Target, uncharacterized rice protein Os08g0218700/LOC_Os08g12160: AKEEKPVVVLPPAAAPGEAPSADAAAFVRSCCDTALQADRDGSSFCYYHLLPYAAFFEGNQVKVAEVAATILSTNLWVYVDQLRKVQGGAGKGDPNLNACVDDFSVAAGENITREALQSLGRLAAAGNGKRSKEDLENAQKWIKGVEKPYNGGIGKASGCEIGYLFTYSDDLPAQKTLGYTFDTASSLINHIKL

Starting antibody Fv, each chain numbered sequentially: VH: EVQLVQSGAEVKKPGASVKVSCKASGYTFTSYYIHWVRQAPGQGLEWIGWINPSGGKTKYNEKFQGRATLTADTSTSTAYLELSSLRSEDTAVYYCARHRYGFYWYFDYWGQGTLVTVSS VL: DIVMTQSPDSLAVSLGERATINCKSSQSVLYSSYYKNYLAWYQQKPGQPPKLLIYWASTRESGVPDRFSGSGSGTDFTLTISSLQAEDVAVYYCQQYYSYPTFGQGTKVEIK

This is the structural model for those sequences.
Amino acid sequence: AKEEKPVVVLPPAAAPGEAPSADAAAFVRSCCDTALQADRDGSSFCYYHLLPYAAFFEGNQVKVAEVAATILSTNLWVYVDQLRKVQGGAGKGDPNLNACVDDFSVAAGENITREALQSLGRLAAAGNGKRSKEDLENAQKWIKGVEKPYNGGIGKASGCEIGYLFTYSDDLPAQKTLGYTFDTASSLINHIKL
Amino acid sequence: EVQLVQSGAEVKKPGASVKVSCKASGYTFTSYYIHWVRQAPGQGLEWIGWINPSGGKTKYNEKFQGRATLTADTSTSTAYLELSSLRSEDTAVYYCARHRYGFYWYFDYWGQGTLVTVSS
Amino acid sequence: DIVMTQSPDSLAVSLGERATINCKSSQSVLYSSYYKNYLAWYQQKPGQPPKLLIYWASTRESGVPDRFSGSGSGTDFTLTISSLQAEDVAVYYCQQYYSYPTFGQGTKVEIK
Repeated sequence: AKEEKPVVVLPPAAAPGEAPSADAAAFVRSCCDTALQADRDGSSFCYYHLLPYAAFFEGNQVKVAEVAATILSTNLWVYVDQLRKVQGGAGKGDPNLNACVDDFSVAAGENITREALQSLGRLAAAGNGKRSKEDLENAQKWIKGVEKPYNGGIGKASGCEIGYLFTYSDDLPAQKTLGYTFDTASSLINHIKL
Repeated sequence: EVQLVQSGAEVKKPGASVKVSCKASGYTFTSYYIHWVRQAPGQGLEWIGWINPSGGKTKYNEKFQGRATLTADTSTSTAYLELSSLRSEDTAVYYCARHRYGFYWYFDYWGQGTLVTVSS
Repeated sequence: DIVMTQSPDSLAVSLGERATINCKSSQSVLYSSYYKNYLAWYQQKPGQPPKLLIYWASTRESGVPDRFSGSGSGTDFTLTISSLQAEDVAVYYCQQYYSYPTFGQGTKVEIK
């Protein structure tokens, strides 16, 4: 059976022209600055992309990480779609591109993503001091697994060589944001307090 | 602390080959590409190519395709640039460099440079 | 390939005065959905490797003095040294990383 595309539901984003409360916006800023304080541009990306969901967080840092993980998963799925379009067009017959489509399709897999988000959901539902170490470890394991195909220059067991994908830069716009979406999700997950 | 330490200066005659080493320390060698960049006297920086030390895949600037060979030895954490059929215009300082992040190839770690002089 | 062109080729500036270096790319290095310019600046002193000053067009690397600033977007970029110091005598290079790396030809900065 063919693997289903990930169906991951983001909470409602603020409509264009709707501003979050000052307290909700300040909370997002605080979470991003804490998790990414050494990387000013990363912190700005975090804030810009999470601010539309500010009303959903209700002061819960784990909900921020959950939405960030959902955005990463969505970005990976979009990237796989772009890779497949290149594979059928300008990249037809490129064995490296074929390997990259395969590797990123696994990273974007609905089942492993759903399991990670369920762990984050349980962490979000638990109160401070009652959060499961196992659930945090599951989420951290997932984010490291997603890293394998995308982080250029990091060793890999697969046949995908991301350095060759720069040949298709104009056809792979999601590639430009993957680093920041990964760093945002990873940093927020790693700053969850049990 | 990340360090890239290169082999010493070389003097070669036209038509010879040279092999420059770049020993890495302070990080997981197989997790980052090593880039090679050269600089002729009084001139700018010219990208030669990259190697993925994990598995040895390479990409070359077309100008160097067929003459440059990039290799890596994971047991010694050392990358190599070999340039064959040397000409006087290959006289340059050769640098190895490492990027900070996977898709973001700005270089915050550079070797000290290796002067290669090609003269008759 | 994305060609990077710097101007001027050399520049003489009095101590404490402003130095301005321009860099133009043959095509945009801005990813507009993300508002990031894939542009770095390096300082190279004689006998030394290049040293990273600025990345993302305007973000200073750690340890780089506040007098260095980067600006610009798309195809046109500027490195500014607001108050030139003696130790700033160097050649400065821009570099794009939107695709495979390419460098500008360099701008030599001297004390007038």

All structures and binding changes here come from a model's predictions, not from measurements.

The first mutant combines heavy Y33T and F103N with light W56R and Y100S. Heavy Y33 hydrogen-bonds to target E161 and G163, and heavy F103 nestles among target Y150, I162, F166, Q175 and L178. Light W56 meets target D41 and Y180, and light Y100 meets target G163 and F166. Predicted binding is sharply reduced, so the start remains the parent sequence. The model cannot place this antibody reliably, probably because so much aromatic packing disappears at once.

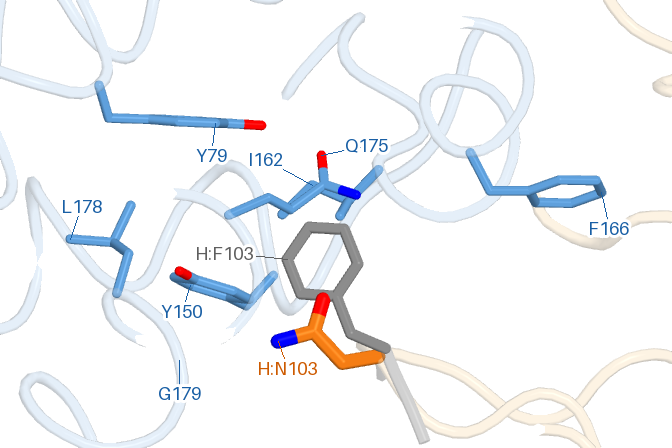
Heavy F103N near target Y150, I162 and F166, with the old side chain gray, the new one orange and target residues blue. In every panel, a dashed line is a polar contact in that particular model; a bond that most other predictions lack is treated as absent in the text.

Heavy K57S and K59Y replace lysines lying against target Y164, the former also reaching target G159 and E161. Heavy Y109L and light S33E and Y35N change residues without stable target contacts. The calculation slightly favors this mutant, which becomes the parent sequence. Heavy S57 hydrogen-bonds to target E161, heavy Y59 rests on target Y164, and heavy Y101 gains a hydrogen bond to target D183. These polar contacts may help, though no swap is isolated.

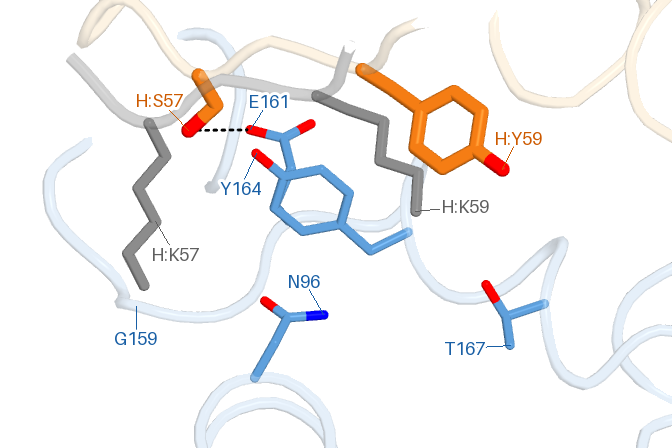
Heavy K57S and K59Y beside target G159, E161 and Y164.

Next come heavy R100P, G102H and L109S with light Q27K. Of the old residues, only the glycine even grazes the target, at Y150. The mutant is predicted to bind slightly better and is carried forward. Heavy H102 leans on target Y150 and hydrogen-bonds to target N151, while light K27 forms a salt bridge with target D170. Filling the space beside the glycine and pairing charges could both contribute.

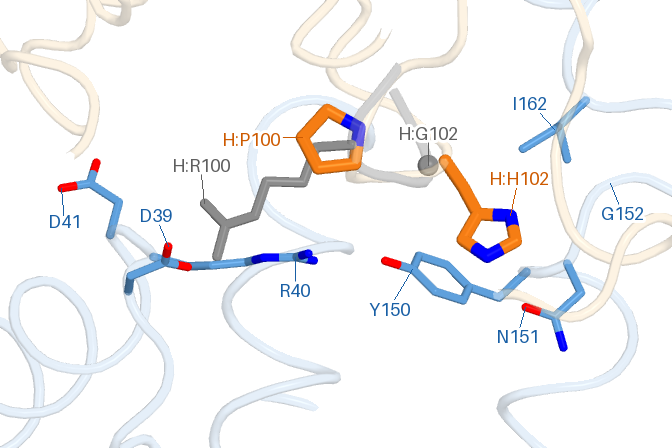
Heavy G102H and R100P near target D41, Y150 and N151.

Heavy W50H and Y101Q remove rings that meet target E161, G163 and Y164, and target D183, respectively. They come with light K27H, at the bridge to target D170, light S99V, near target F166 and S169, and light Y100H, where tyrosine engages target G163, F166 and T167. The set is predicted to destabilize the complex greatly and is dropped. No dependable arrangement emerges, but smaller rings and a weakened charge pair are plausible causes.

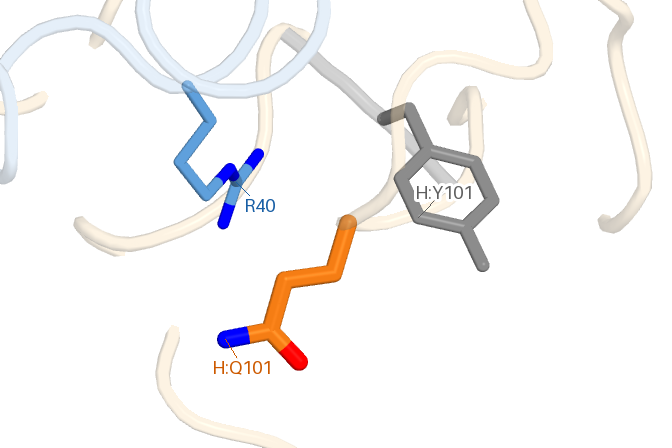
Heavy Y101Q near target R40, with the old binder superimposed on the new pose.

Heavy H99R and P100S alter CDR-H3 residues that make no lasting contact with the target. The calculation strongly disfavors the pair, and the parent sequence stays. Neither new residue engages the target. Light Y100 loses its hydrogen bond to target T167 while heavy H102 gains one to target D183, which hardly explains so large a drop. The loop's shape may be disturbed.

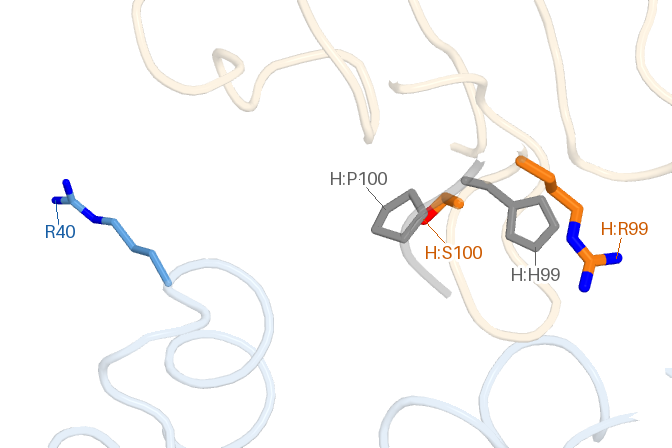
Heavy H99R and P100S with target R40.

Heavy P100S now accompanies heavy F103W and W105Y. The phenylalanine sits against target Y150, I162, Q175 and L178, and the tryptophan against target G163 and F166. Predicted binding is essentially unchanged, and the swaps are not kept. Heavy W103 adds target F166 and a hydrogen bond to the target Q175 backbone, whereas heavy Y105 gives up target G163. Gains and losses may cancel. The result also points to heavy H99R as the likelier problem in the previous mutant.

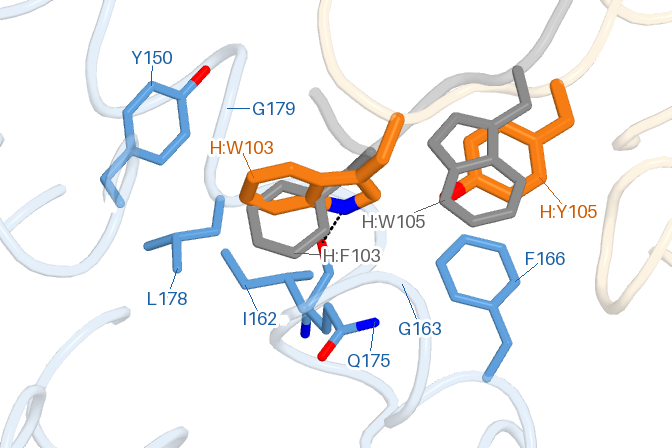
Heavy F103W and W105Y among target Y150, I162, F166 and Q175.

Another mutant joins heavy P100S to heavy Y101T and light E33Y. Only heavy Y101 has a firm partner, target D183. The calculation shows no real preference, so the parent sequence stands. Heavy T101 merely brushes target Y150 and N151, but heavy Y33 and N52 pick up target I154, perhaps making up for the missing ring.

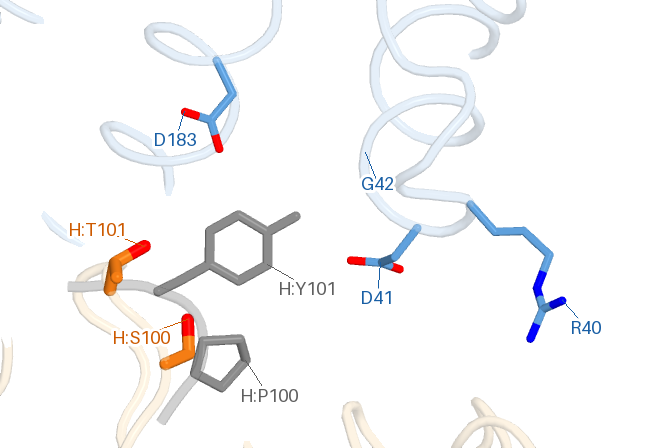
Heavy Y101T and P100S near target R40, D41 and D183.

Heavy S31H, at the fringe near target I154, and heavy F103M, in the hydrophobic patch around target I162, come with light K27A, Y34T and Y38D. Light K27 pairs with target D170, light Y34 covers target F45, H49 and T177, and light Y38 holds target K176. This mutant is predicted to bind about as well and is set aside. The antibody shifts, the bridge to target D170 goes, and heavy M103 and light T34 cover less surface. A new salt bridge from light D38 to target K176 may compensate.

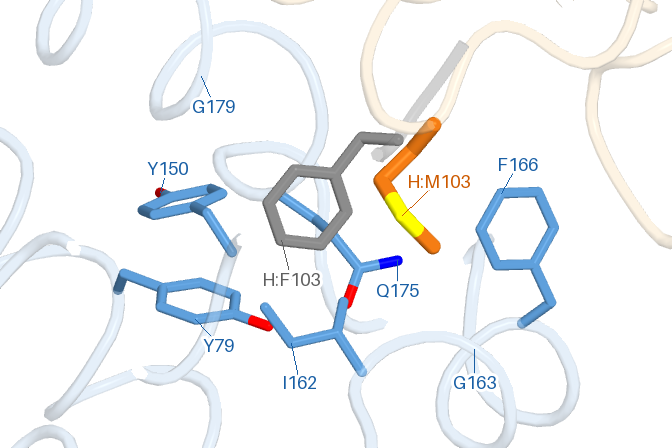
Heavy F103M among target Y150, I162 and F166.

Heavy S54N, G55S and S57N rework CDR-H2, alongside heavy P100S and light T59Y. Heavy S54 and G55 skim the target's G153–K156 loop, heavy S57 engages target E161 and Y164, and light T59 grazes target D41. Predicted binding is improved, making this the parent sequence. Heavy N54 hydrogen-bonds to the backbone of target G153 and G155, heavy S55 and N57 bond to target E161, and light Y59 lies against target D41. Heavy Y101 and H102 gain hydrogen bonds to target D183 and G179, respectively. Short polar side chains probably suit the accessible backbone of a glycine-rich loop, although the credit cannot be divided.

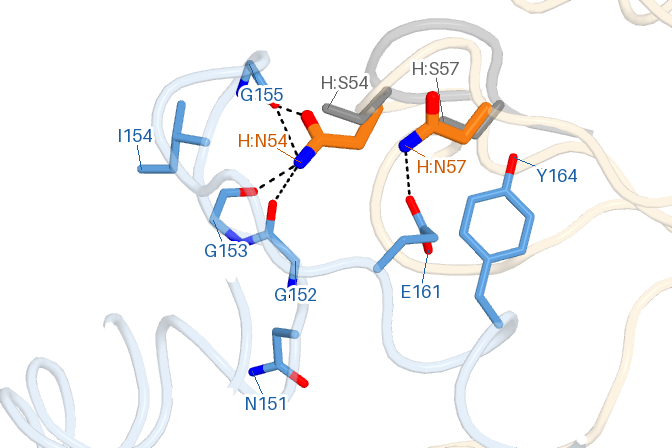
Heavy S54N and S57N beside target G153, G155, E161 and Y164.

Heavy H102F alone replaces a histidine that touches target Y150 and hydrogen-bonds to target D183 and the target G179 backbone. It is predicted to bind worse and is discarded. The phenyl ring meets target Y150, N151, G179 and F182 but cannot make those bonds, and heavy Y101 also lets go of target D183. Nonpolar packing apparently does not repay the loss.

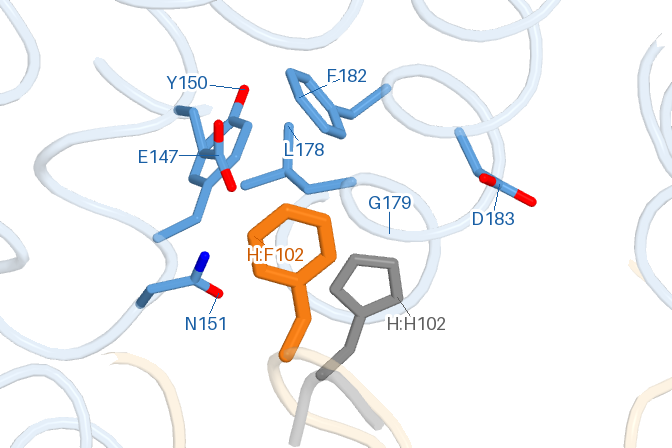
Heavy H102F among target Y150, G179, F182 and D183.

Light S99K lengthens a residue that just reaches target F166 and S169. Predicted binding holds about level, and the serine stays. The lysine lies along target S169 and forms a salt bridge with target D170, but heavy H102 and F103 lose touch with target Y150. That loss, or the cost of desolvating charges, may offset the bridge.

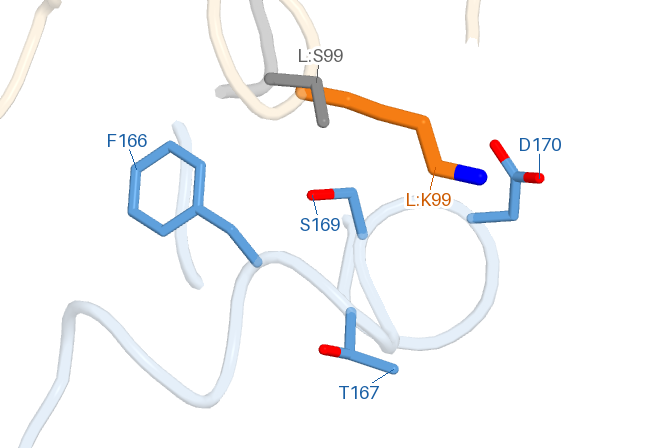
Light S99K beside target F166, S169 and D170.

Heavy H102V puts a small branched side chain where histidine meets target Y150, G179 and D183. The calculation disfavors it, and the parent sequence is retained. Valine touches only target I162, and heavy Y101 again loses target D183, suggesting that the polar contacts there are worth keeping.

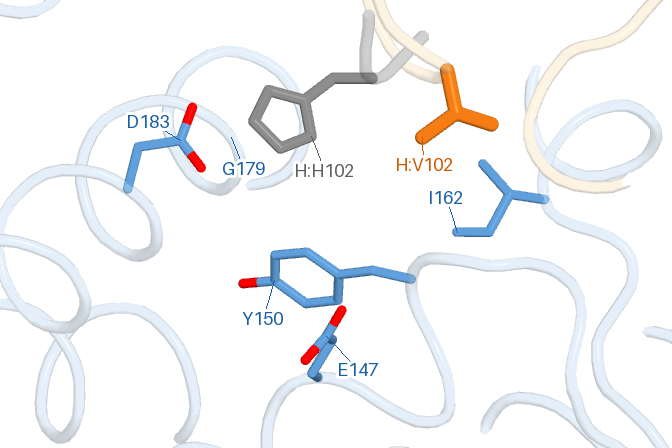
Heavy H102V near target Y150, I162 and D183.

Heavy H102I replaces the same histidine, paired with light S99K at the edge of target S169. Predicted binding is about unchanged, and neither swap is adopted. Isoleucine contacts target I162, heavy Y101 settles against target G179 and Y180, and light K99 takes over target D170 from light K27. Either the larger aliphatic side chain or the lysine might cushion the loss of histidine.

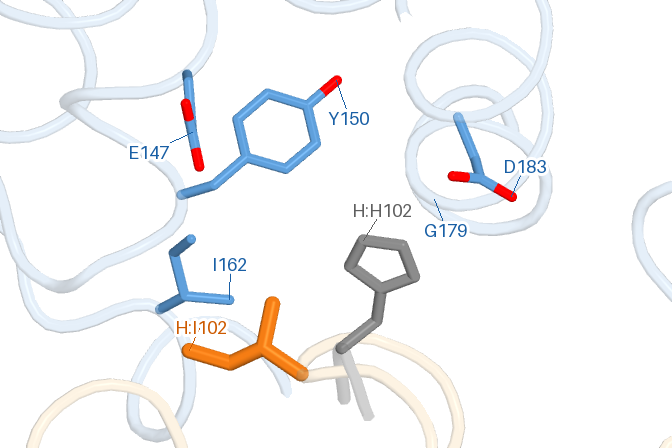
Heavy H102I near target I162, G179 and D183.

Heavy Y101H and H102L change the neighbors that hydrogen-bond to target D183, while light Y59T removes the ring on target D41. The calculation rates this mutant about equal, leaving the parent sequence in place. Heavy H101 bonds to target D183, heavy L102 fits against target Y150 and I162, and light T59 bonds to target D41. A nonpolar residue at heavy 102 thus seems tolerable when other contacts compensate.

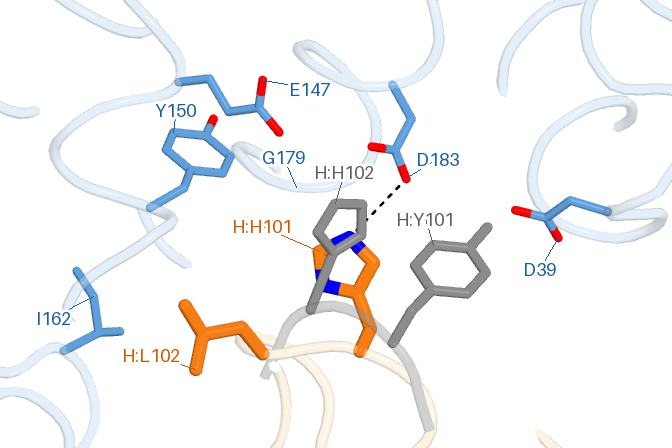
Heavy H102L and Y101H near target Y150, I162 and D183.

The best design carries heavy S54N, G55S, K57N, K59Y, R100S, G102H and Y109S with light Q27K, S33E, Y35N and T59Y. It is predicted to bind far better than the start, with moderate confidence in the modelled interface.

Its sequence: VH: EVQLVQSGAEVKKPGASVKVSCKASGYTFTSYYIHWVRQAPGQGLEWIGWINPNSGNTYYNEKFQGRATLTADTSTSTAYLELSSLRSEDTAVYYCARHSYHFYWYFDSWGQGTLVTVSS VL: DIVMTQSPDSLAVSLGERATINCKSSKSVLYSEYNKNYLAWYQQKPGQPPKLLIYWASYRESGVPDRFSGSGSGTDFTLTISSLQAEDVAVYYCQQYYSYPTFGQGTKVEIK

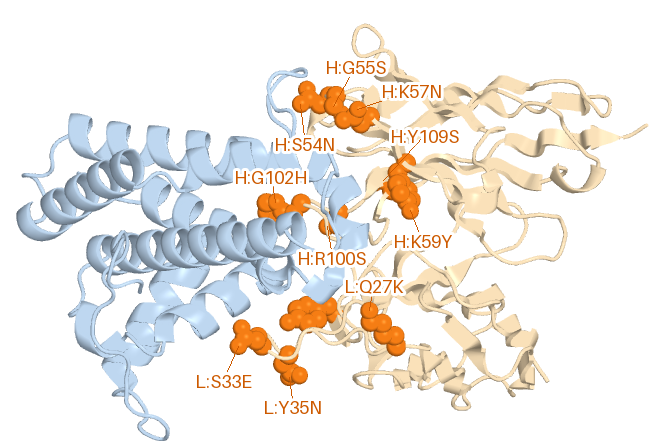
The final complex, with the target pale blue, the binder pale orange and side chains that differ from the start as orange spheres.

Against this target, the predictions favor an aromatic core. Heavy Y33, W50, F103 and W105 and light Y100 cover target E161–F166, while light Y31, Y34, Y38 and W56 and heavy Y104 line target P173–Y180. Heavy 103 appears to need hydrophobic bulk, with tryptophan and methionine tolerated in combinations.

Around that core, they favor short hydrogen-bonding side chains at heavy 54, 55 and 57, facing the target's glycine-rich loop and E161, and hydrogen-bond donors at heavy 101 and 102 for target D183. Light K36 and K27 pair with target D41 and D170, but another lysine at light 99 brings no predicted gain. The predictions argue against shrinking several interface aromatics together, against phenylalanine or valine as a lone swap at heavy 102, and probably against arginine at heavy 99.